Designing a minibinder against an imelysin family protein

A tryptophan, with its broad double ring, is the most distinctive residue of the helical site considered here, on an imelysin family protein from Mesorhizobium.

Target: MGKAGRFAAQWASPGPDNPLYRDGSEAVTELMGAFINGLELVRDQRLKSFFGASPDEDKPKQAIYWRSGLTGAALAANLDGMNRLFQASNLGDALPKDERWIADSIEIQLVNGVAAAREASGPATEVLADSKRRAALEHFQLITSSLSNLFGTRLSGAFGLTAGFSSLDGD

Starting 72-residue binder: MTKLERQVKNLKNIAKSGGDSDNIFDFKAIASSLVYYFNSESESLSESDKKLLEEAKEIIEAFSKKLKKLSQ

Predicted structure:
């Protein structure tokens, strides 16, 4: 009762020695690259262009949408899109039970990053001058660095991908 | 499992994994998120949330001592 149907579903499960793993691994590798490259865009181009190590190093007019007050909304939309893609991928369900905390961490940090970016609302000059909103961007920066490690090292490692993704210089 | 419970569990897992540079980044981000949550919700914390935050403080303190020793 369900022998043939369950066998086909169980047989299709991914694994290093499974003959279907090669095609699934290529798809997972491409998807992982999309997340990592997306995080590099957000952190290293969109955030670092205007967010300095200290207020004296801030460059508010280099922020995308700096006049209209949409800089934070754009950052939030980037992470929200990544979260929707990550949930749709079902990669968390493919993890062994003892590694599923990686997917939990990714989701939590994506949600936290969206909230931090939304808290940094308003024109970039005003955001960077307000200590609370600037602190939200500091939190956002740490979150994107954590996400880069979670995708590039933890999740990639769990799927047997090379450490090369985690060692790529985002600069 | 609640969001806070997941964050504290992840903090525990990272602290157990050791103090390499990747673990340090993850730890700092989660610790910062817990501090952010505590400051934002301080008036509405349930008893279970207060207990989780005390547990998190212990983990952060112990791991910070471990990191300080490793930096020598």
């Amino acid at each position: 009762m369900g022998k043939a149907g369950r066998f086909a579903a169980q047989w299709a499960s991914p694994g290093p020695d499974n003959p279907l793993y090669r095609d699934g691994s290529e798809a997972v590798t491409e998807l992982m690259g999309a997340f990592i490259n997306g995080l590099e865009l957000v952190r290293d181009q969109r955030l670092k262009s205007f967010f300095g190590a200290s207020p004296d190093e801030d460059k508010p007019k280099q922020a995308i949408y700096w006049r209209s007050g949409l800089t934070g909304a754009a950052l939030a939309a980037n992470l929200d899109g990544m979260n929707r893609l990550f949930q749709a991928s079902n990669l968390g369900d493919a993890l062994p039970k003892d590694e599923r905390w990686i997917a939990d961490s990714i989701e939590i940090q994506l949600v936290n990053g969206v909230a931090a970016a939304r808290e940094a609302s308003g024109p970039a000059t005003e955001v960077l001058a307000d200590s609370k909103r600037r602190a939200a961007l500091e939190h956002f920066q740490l979150i994107t660095s954590s996400l880069s490690n979670l995708f590039g090292t933890r999740l990639s490692g769990a799927f047997g991908l090379t450490a090369g993704f985690s060692s790529l210089d985002g600069d | 499992m609640t969001k806070l419970e997941r964050q504290v569990k992840n903090l525990k897992n990272i602290a157990k994994s050791g103090g390499d540079s990747d673990n340090i980044f993850d730890f700092k981000a989660i610790a910062s998120s817990l501090v952010y949550y505590f400051n934002s919700e301080s008036e509405s914390l349930s008893e279970s949330d207060k207990k989780l935050l005390e547990e998190a403080k212990e983990i952060i303190e112990a791991f910070s001592k471990k990191l300080k020793k490793l930096s020598q």

All structures and binding effects here are computed, and only experiments could confirm them. Each variant is compared with the reference, the best design so far. Substitutions always belong to the binder.

1. What does Q7M do in the binder's first helix, where Gln7 has no assignable contacts because the starting design cannot be placed reliably? Predicted affinity rises, and this variant becomes the reference. Met7 rests against the target's Ile108, probably a better partner for a nonpolar chain than for an amide.

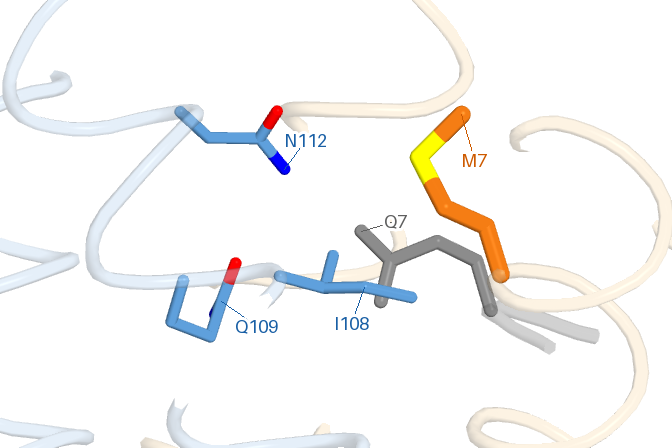
Q7M near the target's Ile108, Gln109 and Asn112, with the old side chain gray, the new one orange and target residues blue. Throughout, dashed lines are the polar contacts of just the one model drawn; a bond that most other predictions lack is treated as absent in the text.

2. How does R6E+N23G fare, given that Arg6 forms salt bridges with the target's Asp104 and Glu107 and touches Ile108, while second-helix Asn23 hydrogen-bonds to its Arg154? Predicted affinity is far lower, with no dependable arrangement left. Glutamate may be repelled by the acidic pair, while glycine removes a bonding side chain and may loosen the helix.

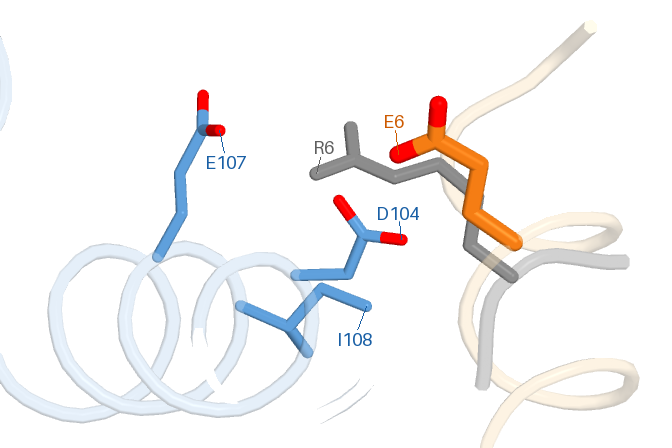
R6E beside the target's Asp104, Glu107 and Ile108.

3. What follows from M7R+Y36F, which replaces the residues lying against the target's Ile108 and His139, respectively? The variant is predicted to bind much more weakly and cannot be docked with confidence. A charge beside Ile108 is a plausible cause, but so is the missing tyrosine hydroxyl.

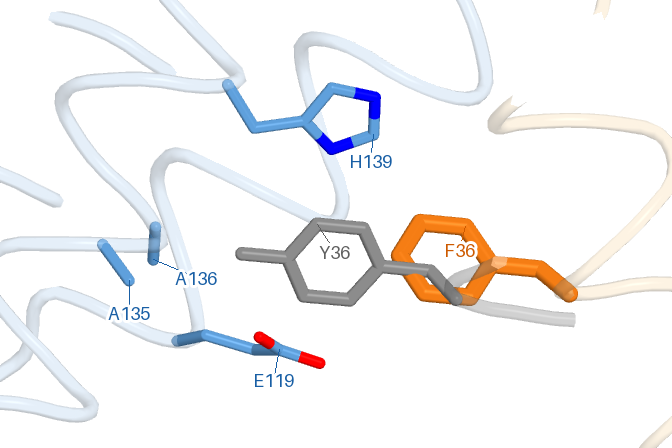
Y36F near the target's Glu119, Ala135 and His139.

4. What does F25Y do to a second-helix ring that rests on the target's Ser145 and Ser146? It is predicted to impair binding, and the binder's placement becomes uncertain. Although serines can accept a polar neighbor, the lengthened ring may not fit.

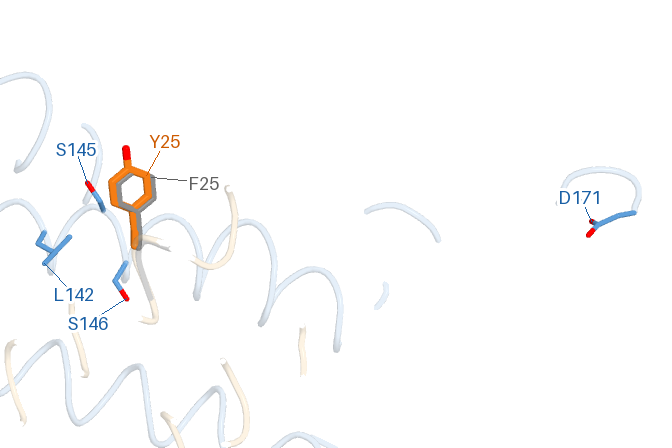
F25Y near the target's Leu142, Ser145 and Ser146.

5. And M7E+Y36F, with an acid replacing the methionine on the target's Ile108 and phenylalanine again replacing the tyrosine on His139? Predicted affinity falls steeply, and no trustworthy complex emerges. Position 7 may dislike either charge, but both variants include Y36F, so the causes remain entangled.

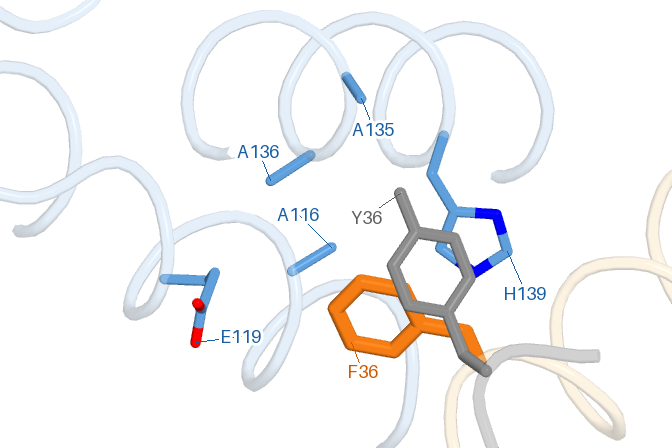
Y36F among the target's Ala116, Glu119, Ala135 and His139.

6. What comes of F25T+S32I, where Phe25 covers the target's Ser145 and Ser146 and Ser32 hydrogen-bonds to its His139? The pair is predicted to improve binding and enters the reference. Thr25 still meets both serines, and Ile32 lies against His139. The binder's Asp22 replaces Asp26 against the target's Asn149, while Lys28 eases away from Leu142. A compact residue may suit the serines, and a nonpolar one the histidine ring, though neither is tested alone.

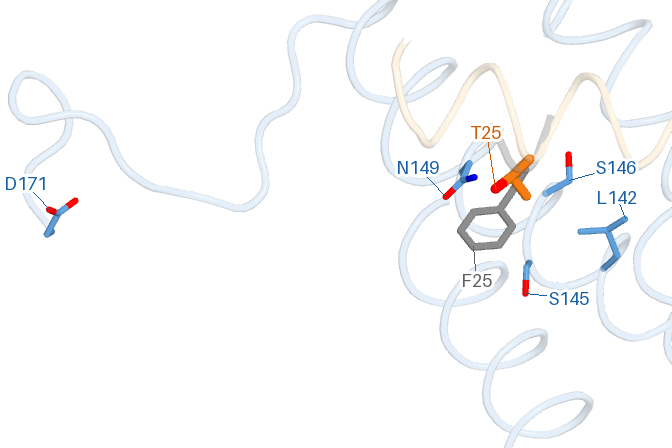
F25T beside the target's Ser145, Ser146 and Asn149.

7. Does K28R matter, when second-helix Lys28 only grazes the target's Leu142? Predicted affinity is essentially unchanged, so the reference stays. Arginine makes fuller contact with Leu142, apparently too peripheral a gain to count.

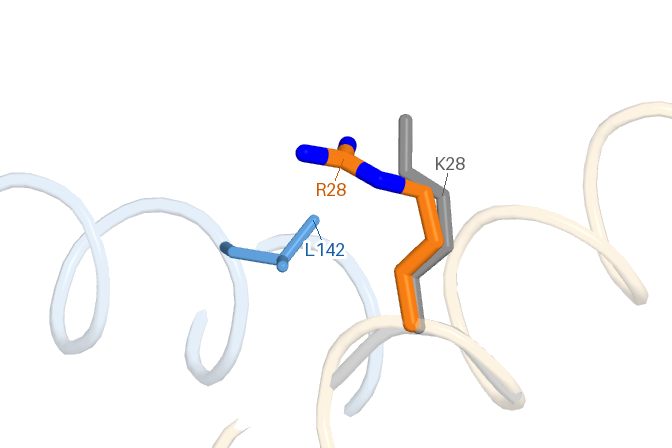
K28R next to the target's Leu142.

8. What about A29V+I32S? Ala29 nestles against the target's Leu142 and Ile143 with a backbone hydrogen bond to His139, which Ile32 also touches. The variant is predicted to bind more weakly. The binder sits differently, with Val29 on the target's Leu150 and Ser32 just brushing Gln109. Valine may be too bulky for alanine's niche, though losing isoleucine could contribute.

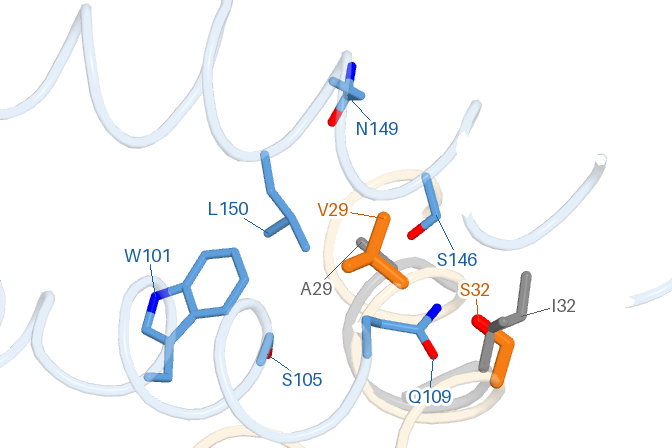
A29V+I32S, with the old binder laid onto the new pose, near the target's Gln109, Ser146 and Leu150.

9. How does N13W+T25K fare, with first-helix Asn13 leaning on the target's Trp101 and Thr25 on Ser145 and Ser146? Predicted affinity drops sharply, leaving no credible placement. Lysine may be too long for the serine patch, as tyrosine seemed to be, or the new tryptophan may crowd Trp101.

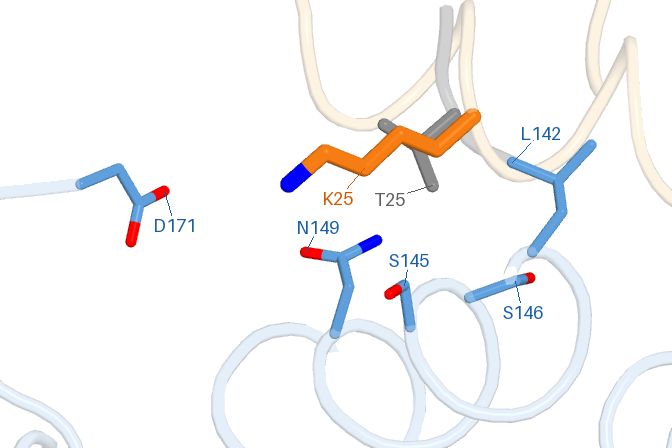
T25K near the target's Ser145, Ser146 and Asn149.

10. Is R6K an even exchange for the arginine that pairs with the target's Asp104 and Glu107 and touches Ile108? It is expected to hurt binding. Lys6 scarcely reaches Glu107, the binder's Asn10 loses its hydrogen bond to Asp104, and Asp26 leaves the target's Leu150. Charge alone seems insufficient: arginine's broad tip can probably span both acids where lysine's cannot.

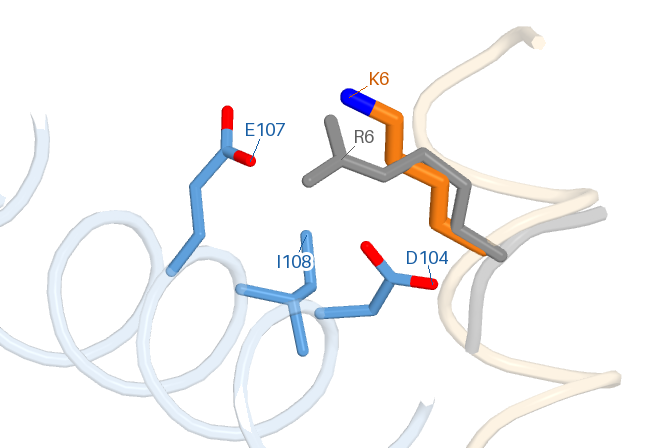
R6K facing the target's Asp104, Glu107 and Ile108.

11. What happens with K3F+D26N? First-helix Lys3 hydrogen-bonds to the target's Asn112, while second-helix Asp26 bonds to Ser146, touches Leu150 and forms a salt bridge with Arg154. Predicted affinity is much higher, making this the reference. Phe3 covers the target's Ile108, Val111 and Asn112. Asn26 gives up the salt bridge, keeps Ser146 and Leu150, and adds a backbone hydrogen bond with Gln109. The binder's Asn10 trades its Asp104 bond for one to Trp101's backbone and takes over from Arg6 on Ile108, while Ser17 reaches Trp101. Burying nonpolar surface and neutralizing a partly buried charge could both contribute.

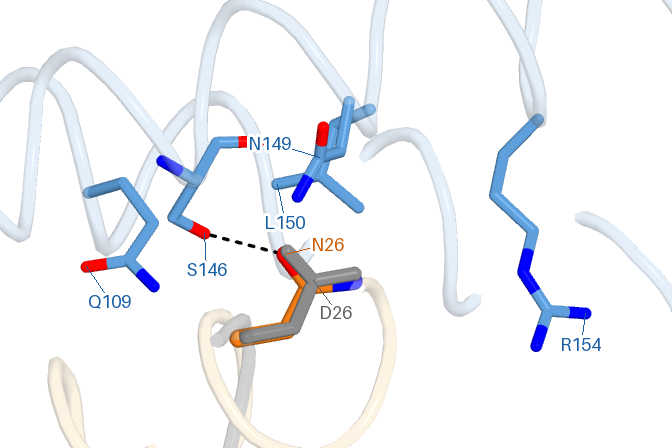
D26N among the target's Gln109, Ser146, Leu150 and Arg154.

12. What does N13R change where Asn13 meets the target's Trp101? Predicted affinity holds about level, and the reference stands. Arg13 also lies on the ring, but the binder's Ser17 loses touch with it, so any benefit may be offset.

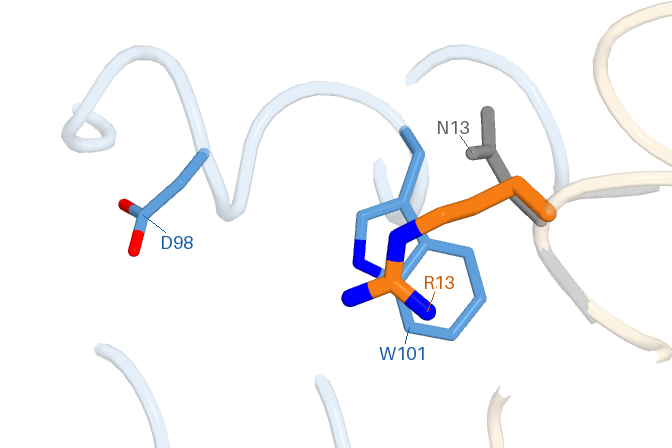
N13R near the target's Asp98 and Trp101.

13. How about N10Q+S21K? Asn10 hydrogen-bonds to the target's Ser105 and Trp101 backbone and touches Ile108, while second-helix Ser21 has no lasting partner. Predicted affinity is lower. Gln10 bonds to Asp104 and Ser105 instead, Lys21 remains unengaged, and the binder's Ile14 and Ser17 leave Trp101. The longer amide may hold the first helix away from the tryptophan.

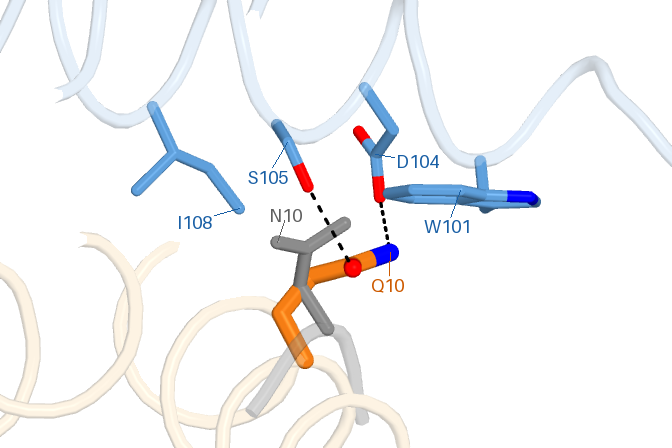
N10Q among the target's Trp101, Asp104, Ser105 and Ile108.

14. What of N10Q+D22V, which replaces that same asparagine along with the second-helix aspartate hydrogen-bonded to the target's Asn149? The pair is predicted to impair binding. Val22 touches Asn149 and Arg154 without a hydrogen bond, and the binder's Asp20 gains a salt bridge with Arg154. Yet Gln10 again bonds to Asp104, and Asn13, Ile14 and Ser17 all leave the target's Trp101, reinforcing the suspicion about glutamine's length.

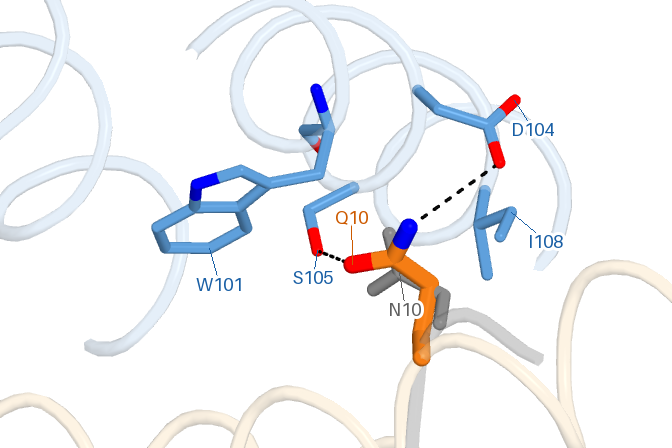
N10Q beside the target's Trp101, Asp104 and Ser105.

15. Where does I14F+D22V lead, given that Ile14 touches the target's Trp101 and Asp22 bonds to Asn149? Predicted affinity falls. Both replacements touch the same partners, and the binder gains Thr25 against Leu142 and an Asn26 bond to Asn149. However, Asn10 loses its bond to Trp101's backbone, Ser17 leaves that residue, and Asn23 releases the target's Arg154. The larger ring or the missing aspartate may be responsible.

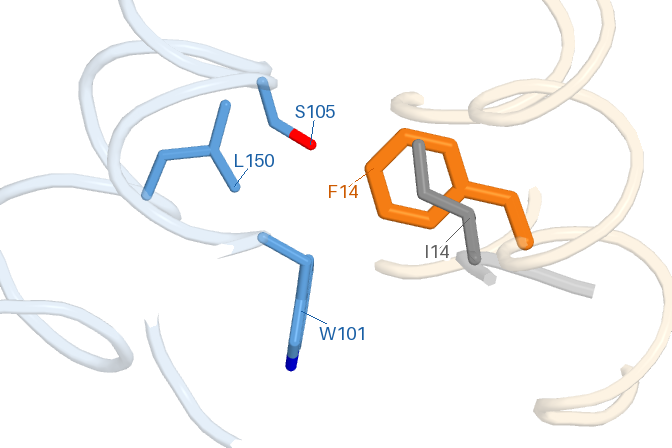
I14F near the target's Trp101, Ser105 and Leu150.

16. What results from N13R+I30L, with Asn13 on the target's Trp101 and second-helix Ile30 on Ile108 and Gln109? Predicted affinity is about the same, and neither substitution is kept. Arg13 stays on Trp101, while Leu30 only skims Ile108, Gln109 and Asn112. The binder's Ser17 contact and the hydrogen bonds of Asp22 and Asn23 disappear, so contacts alone do not explain the tie.

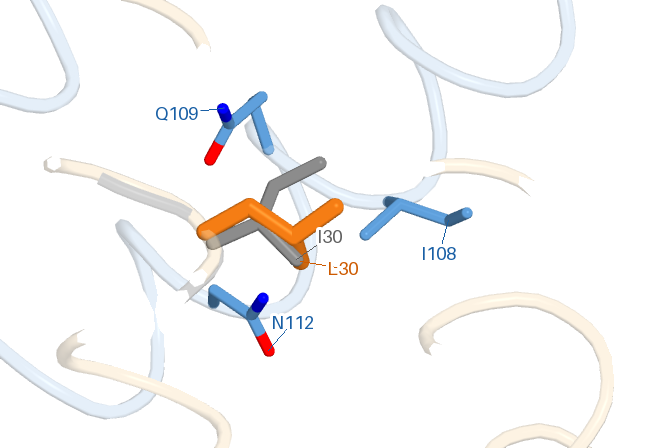
I30L near the target's Ile108, Gln109 and Asn112.

The best design is variant 11, which carries K3F+Q7M+F25T+D26N+S32I and is predicted to bind far more tightly than the start, with a confidently modelled interface.

Final sequence: MTFLERMVKNLKNIAKSGGDSDNITNFKAIAISLVYYFNSESESLSESDKKLLEEAKEIIEAFSKKLKKLSQ

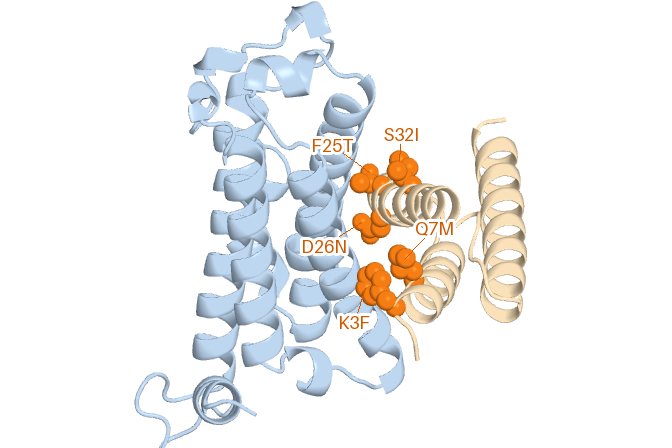
The final complex, with the target pale blue, the binder pale orange and side chains that differ from the start as orange spheres.

What does this target want? On the binder's first helix, the predictions favor nonpolar Phe3 and Met7 around the target's Ile108, arginine at position 6 for Asp104 and Glu107, and the short amide of Asn10 at Ser105 and the Trp101 backbone. Asn13, Ile14 and Ser17 line that tryptophan.

On the second helix, they favor compact Thr25 at the target's serines, neutral Asn26 at Ser146, small Ala29 against Leu142 and Ile143, and Ile32 and Tyr36 on His139. Polar Asp22, Asn23 and Ser33 supply hydrogen bonds to the target's Asn149, Arg154 and Asn112, respectively. Several of these preferences rest only on paired substitutions or modelled contacts.

The predictions argue most directly against lysine at binder position 6 and tyrosine at 25. More tentatively, they disfavor an acid at 6, charge at 7, lysine at 25, extra bulk at 10, 14 or 29, and removal of the polar side chains at 22 and 23.